The starting design is a nanobody directed at a WbuC family cupin fold metalloprotein from Oligoflexus. Its CDR3 loop runs alongside a target strand, and all three CDRs reach a neighbouring helix.

Target sequence: MTEHNEDSSLAGRRVQTVDQTLLNQVSSQAQSSPRKRMNHNLHQLEDRVQRMLNALEPATYVRPHRHLDPPKFETFVILRGKTAVLIFSDEGRIENCIILSPNQTCIVDIPPGTWHSLVALEPGTVLIEAKDGPYIASTDKDFAAWAPRENSRDAAVWLEEVTHWILRHLSSQQGLPDENISARFHF

Starting design: EVQLQASGGGLVQAGGSLRLSCAASGSSFTLDYMAWYRQSPGKERELVAKSFLGRTKYADSVKGRFTISNDAAKNTVDLQMNSLKPEDTAVYYCNADAFSRSGSTIRARDVWGQGTQVTVSS

The predicted pose of the binder on its target:
């Protein structure tokens, strides 16, 4: 929880906890927001390490991006739900897709300069994110030129196609032959 | 292990047509990205055409003359080359990302086929 009217030094900082009530509140706020996502900061903006909850929904578009200038390490831990973490080449080709869920692979650690996105596969998905700070809006993210802009029709189409592609791979790996699916990326 | 086999090259007169085929074999993968590249002597390899999940893009020098297409029944990616010019003379290579799942991760493997020579005489 961030306090805006106090001296922003280390004085007055205290141990914070995240419980089910907070998770439900952040998910409810995401579900009612136009972007279908909501952050809850545990950090203050000047902190050297950002730590925040990210509530995502299946309709949430996280534009493919990286953290390069300045370089930032970024760790996601899924607390509930399910999400895919997509890793891209410089040209926007999918290199890896990592499925996060609390009872299986639950952490991904992303080095600086890595193009990535997240796609929530279940309603009420919440992750905790840690990355280098301080937060500076103009340099926090380097968005991929090949990725659709937020709030565009191309973004909605891209999200739908990628989600379908992810789900096909999850289904086919249960012993079925591989299949082509009409999920599409724009290069 | 996935393997790509390119075929269909040969000698053809300018203005003619040729069809290249890239056959994919192996198990435990899907091919959602496929491309054709070419390389002329003394030049760098260049993209000719690519396809990702049904979306295609072509190099300007071949647009309107070349067509990339998938044949799911044969598990091939073809390059139809029409109105060939001497400048199209090159070794043609097919390329793909083969996707496979291990546990919670779906990984791409960059795979290249052997080249097939296309020679266009004037």
């Amino acid at each position: 929880m961030t306090e805006h009217n106090e001296d922003s030094s280390l004085a007055g900082r205290r141990v914070q906890t995240v419980d089910q009530t907070l998770l439900n509140q952040v998910s409810s706020q995401a579900q009612s927001s136009p972007r279908k996502r909501m952050n809850h900061n545990l950090h203050q903006l000047e902190d050297r390490v950002q730590r925040m909850l990210n509530a995502l929904e299946p309709a949430t578009y996280v534009r493919p991006h990286r953290h390069l200038d300045p370089p930032k390490f970024e760790t996601f831990v899924i607390l509930r739900g399910k999400t895919a973490v997509l890793i891209f080449s410089d040209e926007g080709r999918i290199e890896n897709c990592i499925i996060l869920s609390p009872n299986q692979t639950c952490i991904v650690d992303i080095p600086p300069g890595t193009w990535h996105s997240l796609v929530a596969l279940e309603p009420g998905t919440v992750l905790i994110e840690a990355k280098d700070g301080p937060y500076i809006a103009s340099t926090d993210k380097d968005f991929a030129a090949w990725a659709p802009r937020e709030n565009s029709r191309d973004a909605a189409v891209w999200l739908e196609e990628v989600t379908h592609w992810i789900l096909r791979h999850l289904s086919s790996q249960q012993g079925l032959p591989d299949e082509n699916i009409s999920a599409r990326f724009h290069f | 292990e996935v393997q790509l086999q390119a075929s269909g090259g040969g000698l053809v007169q300018a203005g003619g047509s040729l069809r290249l085929s890239c056959a994919a074999s192996g198990s435990s993968f899907t091919l959602d990205y496929m491309a054709w590249y070419r390389q002329s002597p003394g030049k760098e390899r260049e993209l000719v055409a690519k396809s990702f999940l049904g979306r295609t893009k072509y190099a300007d020098s071949v647009k309107g003359r070349f067509t990339i297409s998938n044949d799911a029944a044969k598990n091939t990616v073809d390059l139809q080359m029409n109105s060939l010019k001497p400048e199209d003379t090159a070794v043609y290579y097919c390329n793909a990302d083969a996707f496979s799942r291990s546990g919670s991760t779906i990984r791409a493997r960059d795979v290249w086929g052997q080249g097939t020579q296309v020679t266009v005489s004037s």

Residues are numbered sequentially along each chain, without an antibody scheme. Binder Ser104, Ile106 and Ala108 pair their backbones with target Ile99, Cys97 and Glu95. Binder Asp32, Leu53, Phe99 and Ile106 gather around Trp165 on the target helix, while binder Asp32, Arg55 and Asp97 form salt bridges with target Arg168, Glu161 and Arg93, respectively. All structures and outcomes here are computed predictions, and real binding may differ.

## Variant 1: R101D

Q: Binder Arg101 hydrogen-bonds to the backbone of target Leu170 and rests against Leu170 and Gln173. Does R101D undermine what the starting design already does well?

A: Yes, predicted binding is weaker. Asp101 keeps only the Gln173 contact, and the binder shifts, parting its Leu53 from target Trp165 and its Arg55 from Glu161. Aspartate is probably too short and polar to cover Leu170. The starting design remains the parent sequence.

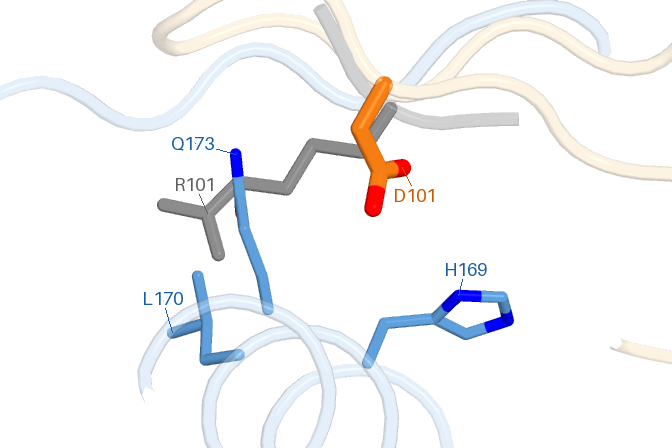
R101D, with the old side chain in gray, the new in orange, and target His169, Leu170 and Gln173 in blue. Dashes in these pictures mark polar contacts in a single prediction; a bond that most other predictions lack is treated as absent in the text.

## Variant 2: Y33R, A96K, I106T, D110I

Q: Binder Tyr33 leans on target Arg93, which binder Ala96 and Asp110 only graze. Ile106 nestles among target Cys97, Trp165 and His169. Would binding be better or worse after Y33R, A96K, I106T and D110I?

A: Far worse, by prediction, and no reliable pose emerges. Added positive charge near Arg93 and a smaller, more polar residue at 106 are both plausible causes.

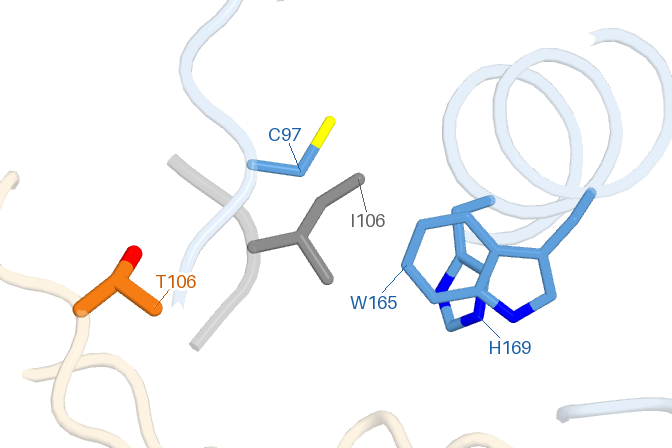
I106T, overlaid on the parent's pose, with target Cys97, Trp165 and His169.

## Variant 3: L53G

Q: Binder Leu53, in CDR2, lies against target Trp165. Does L53G strengthen the binder's hold?

A: No, predicted binding gets much weaker. Gly53 only brushes target Glu161, and the pose moves. A new hydrogen bond from binder Tyr33 to target Arg93 does not compensate. The likely cost is the loss of nonpolar cover for the tryptophan ring.

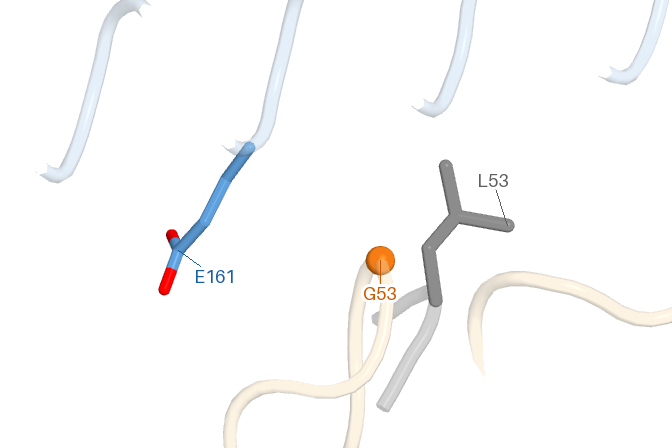
L53G near target Glu161, with the old binder overlaid on the new pose.

## Variant 4: R101I, D110W

Q: Binder Arg101 meets target Leu170 and Gln173, and binder Asp110 skims target Arg93. Do R101I and D110W undermine what the parent sequence does well?

A: Yes, binding is expected to weaken. In a shifted pose, Ile101 touches target His169 and Gln173, and Trp110 lies against Arg93. Losing Leu170, as in variant 1, may matter, though the bulky tryptophan could also be responsible.

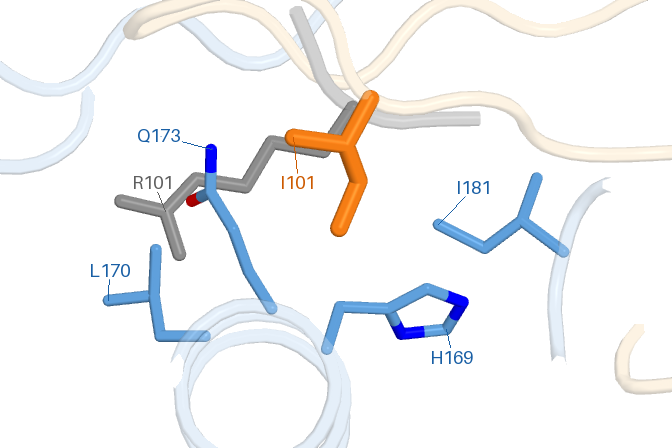
R101I with target His169, Leu170, Gln173 and Ile181.

## Variant 5: S104T

Q: Binder Ser104 sits against target Ile99, pairs with its backbone and hydrogen-bonds to target Thr105. Would the nanobody bind better or worse after S104T?

A: Better, according to the prediction. Thr104 keeps those hydrogen bonds and now packs against target Gln104 and Thr105 instead of Ile99. Its extra methyl group probably improves the fit without sacrificing the hydroxyl. This variant becomes the parent sequence.

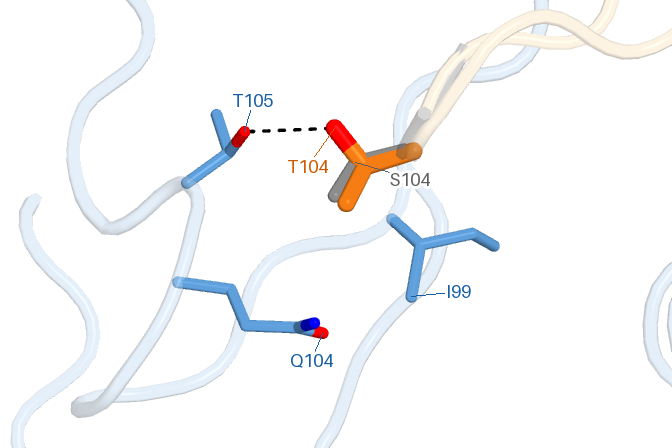
S104T with target Ile99, Gln104 and Thr105.

## Variant 6: S28K, L31S, R55A, R107N

Q: Binder Ser28 grazes target Gln174 and Leu176, and binder Leu31 has no lasting contact. Arg55 forms a salt bridge with target Glu161, and Arg107 hydrogen-bonds to target Asn96. Do S28K, L31S, R55A and R107N strengthen the hold?

A: No, modelled binding is far weaker. Asn107 keeps the Asn96 bond, but Ala55 loses the bridge. Lys28 merely brushes target Asp178 and Glu179, as Ser31 does Phe185. The binder shifts, separating its Thr30 from target His169 and its Phe52 from Ile94. The missing bridge may contribute, but its effect is not isolated.

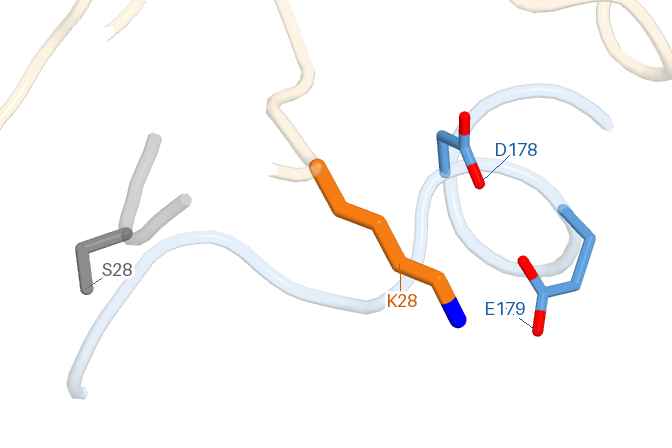
S28K near target Asp178 and Glu179, with the old binder overlaid on the new pose.

## Variant 7: F52Y, T104S, T105S, I106L

Q: Binder Phe52 touches target Ile94, and Thr104 meets target Ile99, Gln104 and Thr105. The binder's own Thr105 skims the target strand, while Ile106 contacts target Cys97, Trp165 and His169. Do F52Y, T104S, T105S and I106L undermine the parent sequence?

A: Yes, predicted binding declines. Tyr52 hydrogen-bonds to the backbone of target Gly92 and Ile94, Ser104 resumes its original contacts, and Ser105 and Leu106 keep the same partners. However, the pose moves, breaking links from binder Leu53, Asn95 and Arg101 to target Glu161, Arg93 and the Leu170 backbone. Reversing S104T probably explains part of the decline.

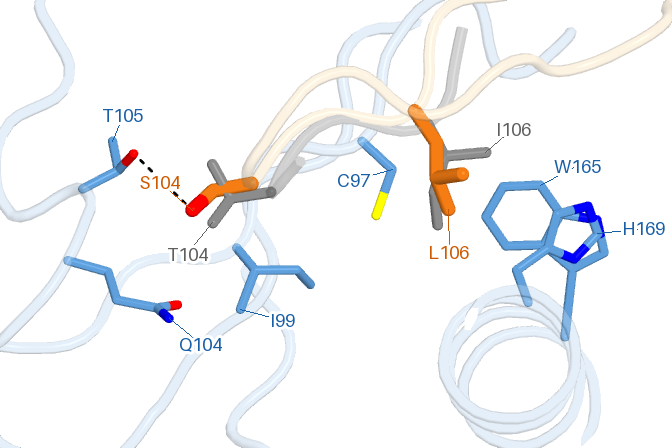
I106L and T104S with target Cys97, Ile99, Gln104, Thr105, Trp165 and His169.

## Variant 8: T104N

Q: Binder Thr104 hydrogen-bonds to target Ile99 and Thr105 and rests beside Gln104. Would binding be better or worse after T104N?

A: Neither, it is predicted to be similar. Asn104 keeps the hydrogen bonds and packs against target Ile99 and Thr105, although binder Thr30 loses its bond to target His169. An amide seems able to stand in for threonine here. The parent sequence keeps Thr104.

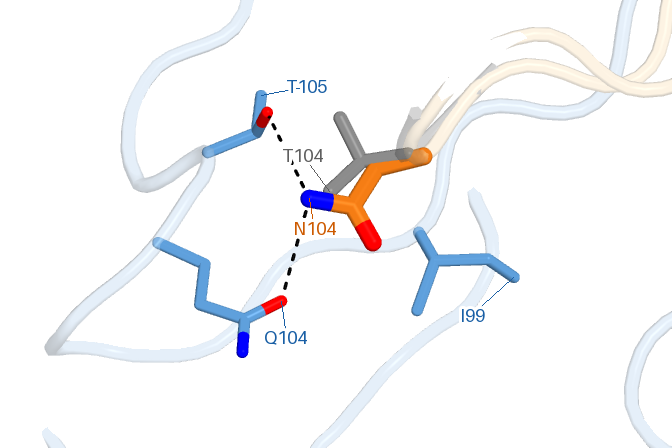
T104N with target Ile99, Gln104 and Thr105.

## Variant 9: I106N

Q: Binder Ile106 pairs with the backbone of target Cys97 and tucks its side chain among Cys97, Trp165 and His169. Does I106N strengthen the hold?

A: No, predicted binding is far weaker, and the binder cannot be placed with confidence. Asparagine is similar in size but polar, which suggests that this spot between strand and helix needs a hydrophobic side chain.

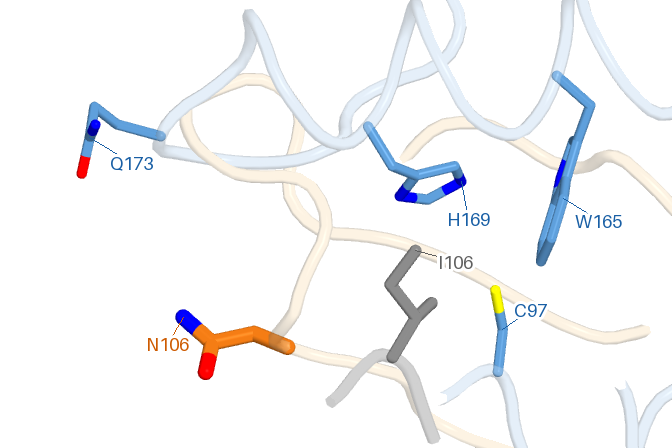
I106N, overlaid on the parent's pose, with target Cys97, Trp165, His169 and Gln173.

## Variant 10: G26I, R55H, T104A, R107L

Q: Binder Gly26 has no regular partner, Arg55 pairs with target Glu161, and the Thr104 and Arg107 residues hydrogen-bond to target Thr105 and Asn96. Do G26I, R55H, T104A and R107L undermine the existing fit?

A: Yes, computed binding falls sharply. Ile26 stays unengaged, and His55 trades the salt bridge for a hydrogen bond and packing. Ala104 still pairs with target Ile99 and Leu107 touches Asn96, but the bonds to target Thr105 and Asn96 disappear. The shifted binder also loses its Thr30 bond to target His169. These polar losses may add up.

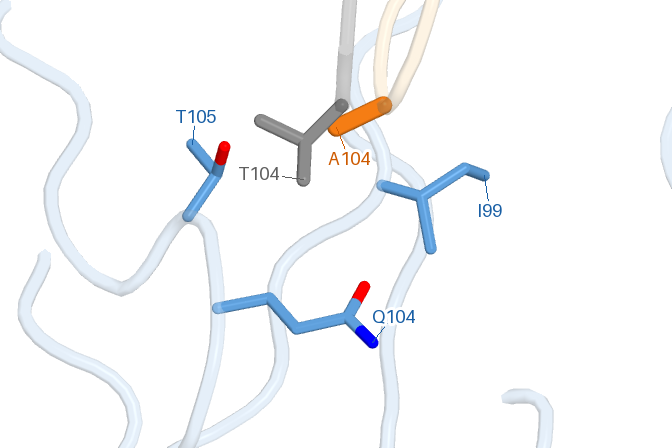
T104A with target Ile99, Gln104 and Thr105.

## Variant 11: G26Y, D32R

Q: Binder Gly26 makes no lasting contact, whereas Asp32 hydrogen-bonds to target Trp165 and His169 and forms a salt bridge with Arg168. Would binding be better or worse after G26Y and D32R?

A: Neither, it is expected to stay about the same. Neither new residue engages the target steadily. The binder resettles: its Thr30 leaves target His169 for Glu161, its Leu31 finds Val162, and its Phe52 leaves Ile94. The new contacts may offset the losses. The parent sequence is unchanged.

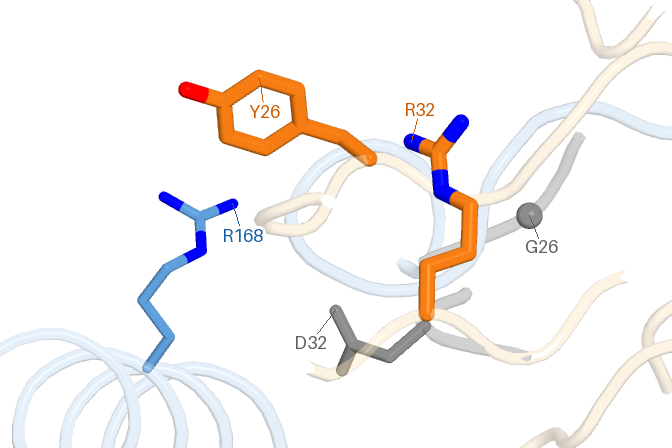
D32R and G26Y with target Arg168, the old binder overlaid on the new pose.

## Variant 12: F29Y, Y33E

Q: Binder Phe29 grazes target Gln174 and Leu176, and binder Tyr33 rests on target Arg93. Do F29Y and Y33E strengthen the hold?

A: No, predicted binding gets weaker. Glu33 gains a salt bridge with Arg93, and Tyr29 brushes target Ile181. But the pose shifts, binder Ile106 leaves target Trp165, and binder Thr30 and Asn95 lose hydrogen bonds. Those losses seem to outweigh the new charge pair.

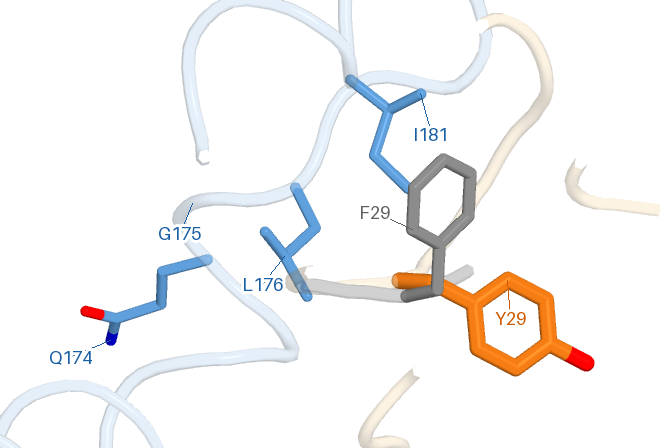
F29Y with target Gln174, Gly175, Leu176 and Ile181.

## Variant 13: D32G, T105G

Q: Binder Asp32 engages target Trp165, Arg168 and His169, while binder Thr105 lightly touches target Asn96, Cys97 and Ile98. Do D32G and T105G undermine what the parent sequence does well?

A: Yes, predicted binding is far worse, with no dependable pose. Variant 11 tolerates losing the Asp32 contacts, so that loss may not be the whole explanation. Glycine could loosen the loops, particularly where CDR3 pairs with the target strand.

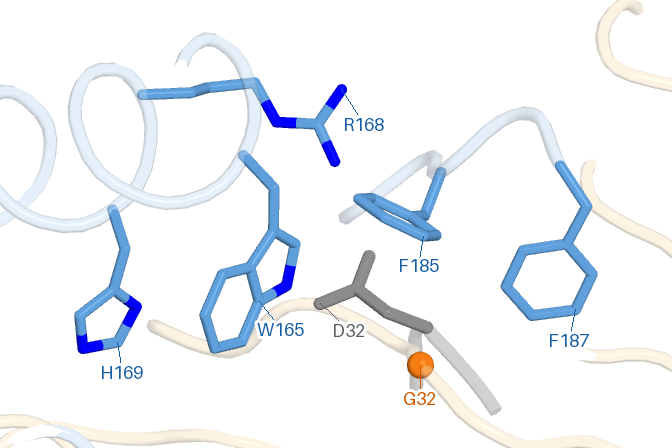
D32G with target Trp165, Arg168, His169, Phe185 and Phe187.

## Variant 14: F99Y, T104N, R109Q, D110N

Q: Binder Phe99 lies against target Ile94 and Trp165, and Thr104 meets target Ile99, Gln104 and Thr105. Binder Arg109 has no steady partner, and Asp110 now forms a salt bridge with target Arg93. Would binding be better or worse after F99Y, T104N, R109Q and D110N?

A: Better, by prediction. In an adjusted pose, Tyr99 hydrogen-bonds to the Ile94 backbone and touches target Trp165 and His169. Asn104 adds a bond to target Gln104, Gln109 stays free, and binder Asn110 and Asn95 lose their bonds to Arg93. Since T104N alone changes little, the tyrosine hydroxyl is a plausible contributor, though untested by itself. All four replacements enter the parent sequence.

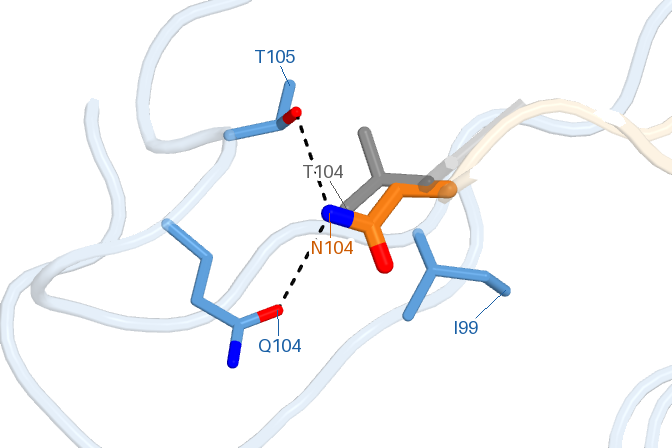
T104N with target Ile99, Gln104 and Thr105.

## Variant 15: S28G, R101L

Q: Binder Ser28 now has no lasting contact, and Arg101 rests on target Leu170 and bonds to its backbone. Do S28G and R101L strengthen the hold?

A: Yes, modelled binding strengthens. Leu101 gives up the hydrogen bond but packs against target Leu170 and Gln173. Gly28 remains unengaged, and binder Tyr99 slips off target His169. Unlike the earlier aspartate and isoleucine, leucine retains Leu170, so its shape may suit this spot, although Gly28 could also help by altering CDR1. Both replacements are carried forward.

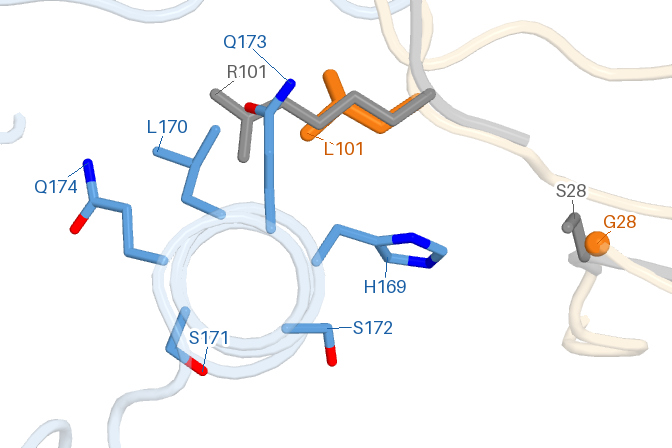
R101L and S28G with target residues His169 through Gln174.

## Variant 16: L53K

Q: Binder Leu53 now covers target Glu161, Val162 and Trp165. Does L53K undermine what the parent sequence does well?

A: Yes, predicted binding drops steeply. Lys53 keeps only the Trp165 packing and brings its positive charge close to target Arg168, while binder Phe52 loses target Ile94. Charge repulsion on a largely nonpolar patch is the likely problem.

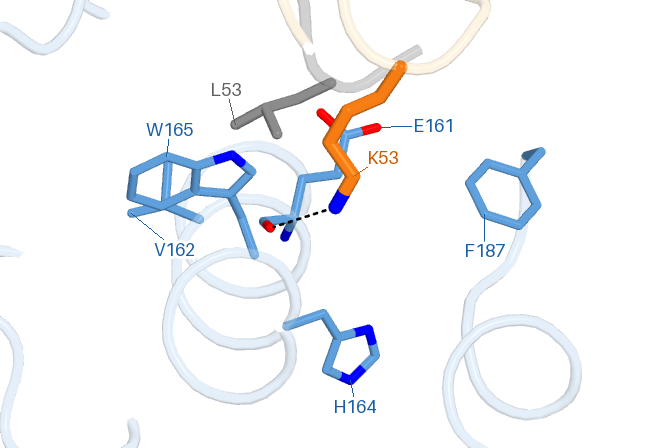
L53K with target Glu161, Val162, His164, Trp165 and Phe187.

## Variant 17: T105L, I106S

Q: Binder Thr105 skims the target strand, and Ile106 fits among target Cys97, Trp165 and His169. Would binding be better or worse after T105L and I106S?

A: Much worse, the prediction suggests, and it yields no trustworthy pose. Leu105 may play a part, but serine repeats the pattern of threonine and asparagine at binder position 106, pointing again to lost hydrophobic packing.

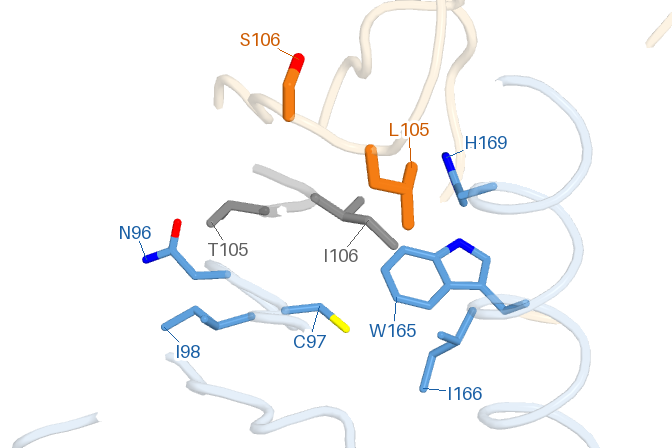
I106S and T105L, overlaid on the parent's pose, with target Asn96, Cys97, Ile98, Trp165, Ile166 and His169.

## Variant 18: K50E, L53V

Q: Binder Lys50 just reaches target Glu91, and Leu53 lies across target Glu161, Val162 and Trp165. Do K50E and L53V strengthen the hold?

A: No, predicted binding stays roughly where it is. Glu50 has no regular partner, Val53 keeps only Trp165, and binder Phe52 joins it on that ring. Unlike glycine or lysine, valine supplies an uncharged, nonpolar side chain, which may be enough with Phe52's help. Neither replacement is kept.

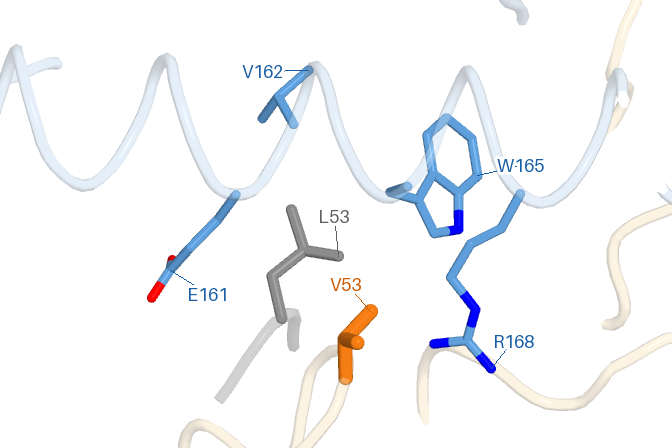
L53V with target Glu161, Val162, Trp165 and Arg168.

## What this target wants from a binder

The best design is variant 15, which carries S28G, F99Y, R101L, S104N, R109Q and D110N relative to the start. It is predicted to bind far better than the starting design, with a confidently modelled interface.

Final design: EVQLQASGGGLVQAGGSLRLSCAASGSGFTLDYMAWYRQSPGKERELVAKSFLGRTKYADSVKGRFTISNDAAKNTVDLQMNSLKPEDTAVYYCNADAYSLSGNTIRAQNVWGQGTQVTVSS

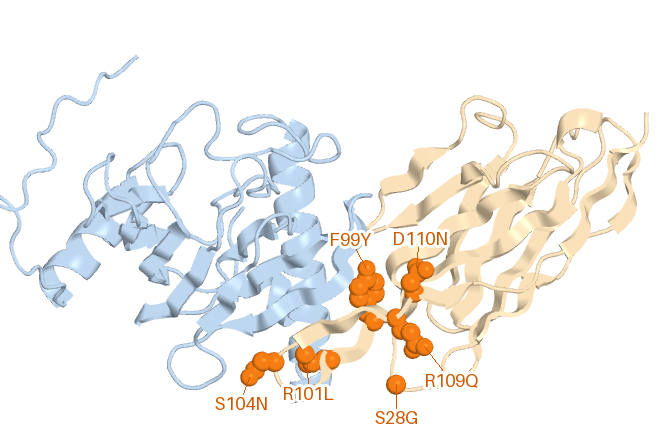
The final complex, with the target in pale blue, the binder in pale orange and side chains that differ from the start as orange spheres.

The predictions favor a CDR3 whose backbone at 104, 106 and 108 pairs with the target strand, together with hydrophobic cover for target Trp165. The clearest preferences are isoleucine at binder position 106 and an aliphatic residue at 53, either leucine or possibly valine. Position 104 favors threonine or asparagine, both of which hydrogen-bond to target Thr105.

Combined replacements also support tyrosine at binder position 99, reaching the backbone of target Ile94, and leucine at 101, against target Leu170. Binder Asp32 and Asp97 retain salt bridges with target Arg168 and Arg93, although Asp32 appears replaceable. Binder Arg55 ends up against target Trp158, and Arg107 bonds to target Asn96.

The predictions disfavor polar residues at binder position 106, glycine or lysine at 53, and aspartate at 101. With less certainty, they also argue against replacing Arg55 or placing glycines at 32 and 105 together. A new salt bridge or hydrogen bond does not reliably improve predicted binding when established contacts are lost along with it.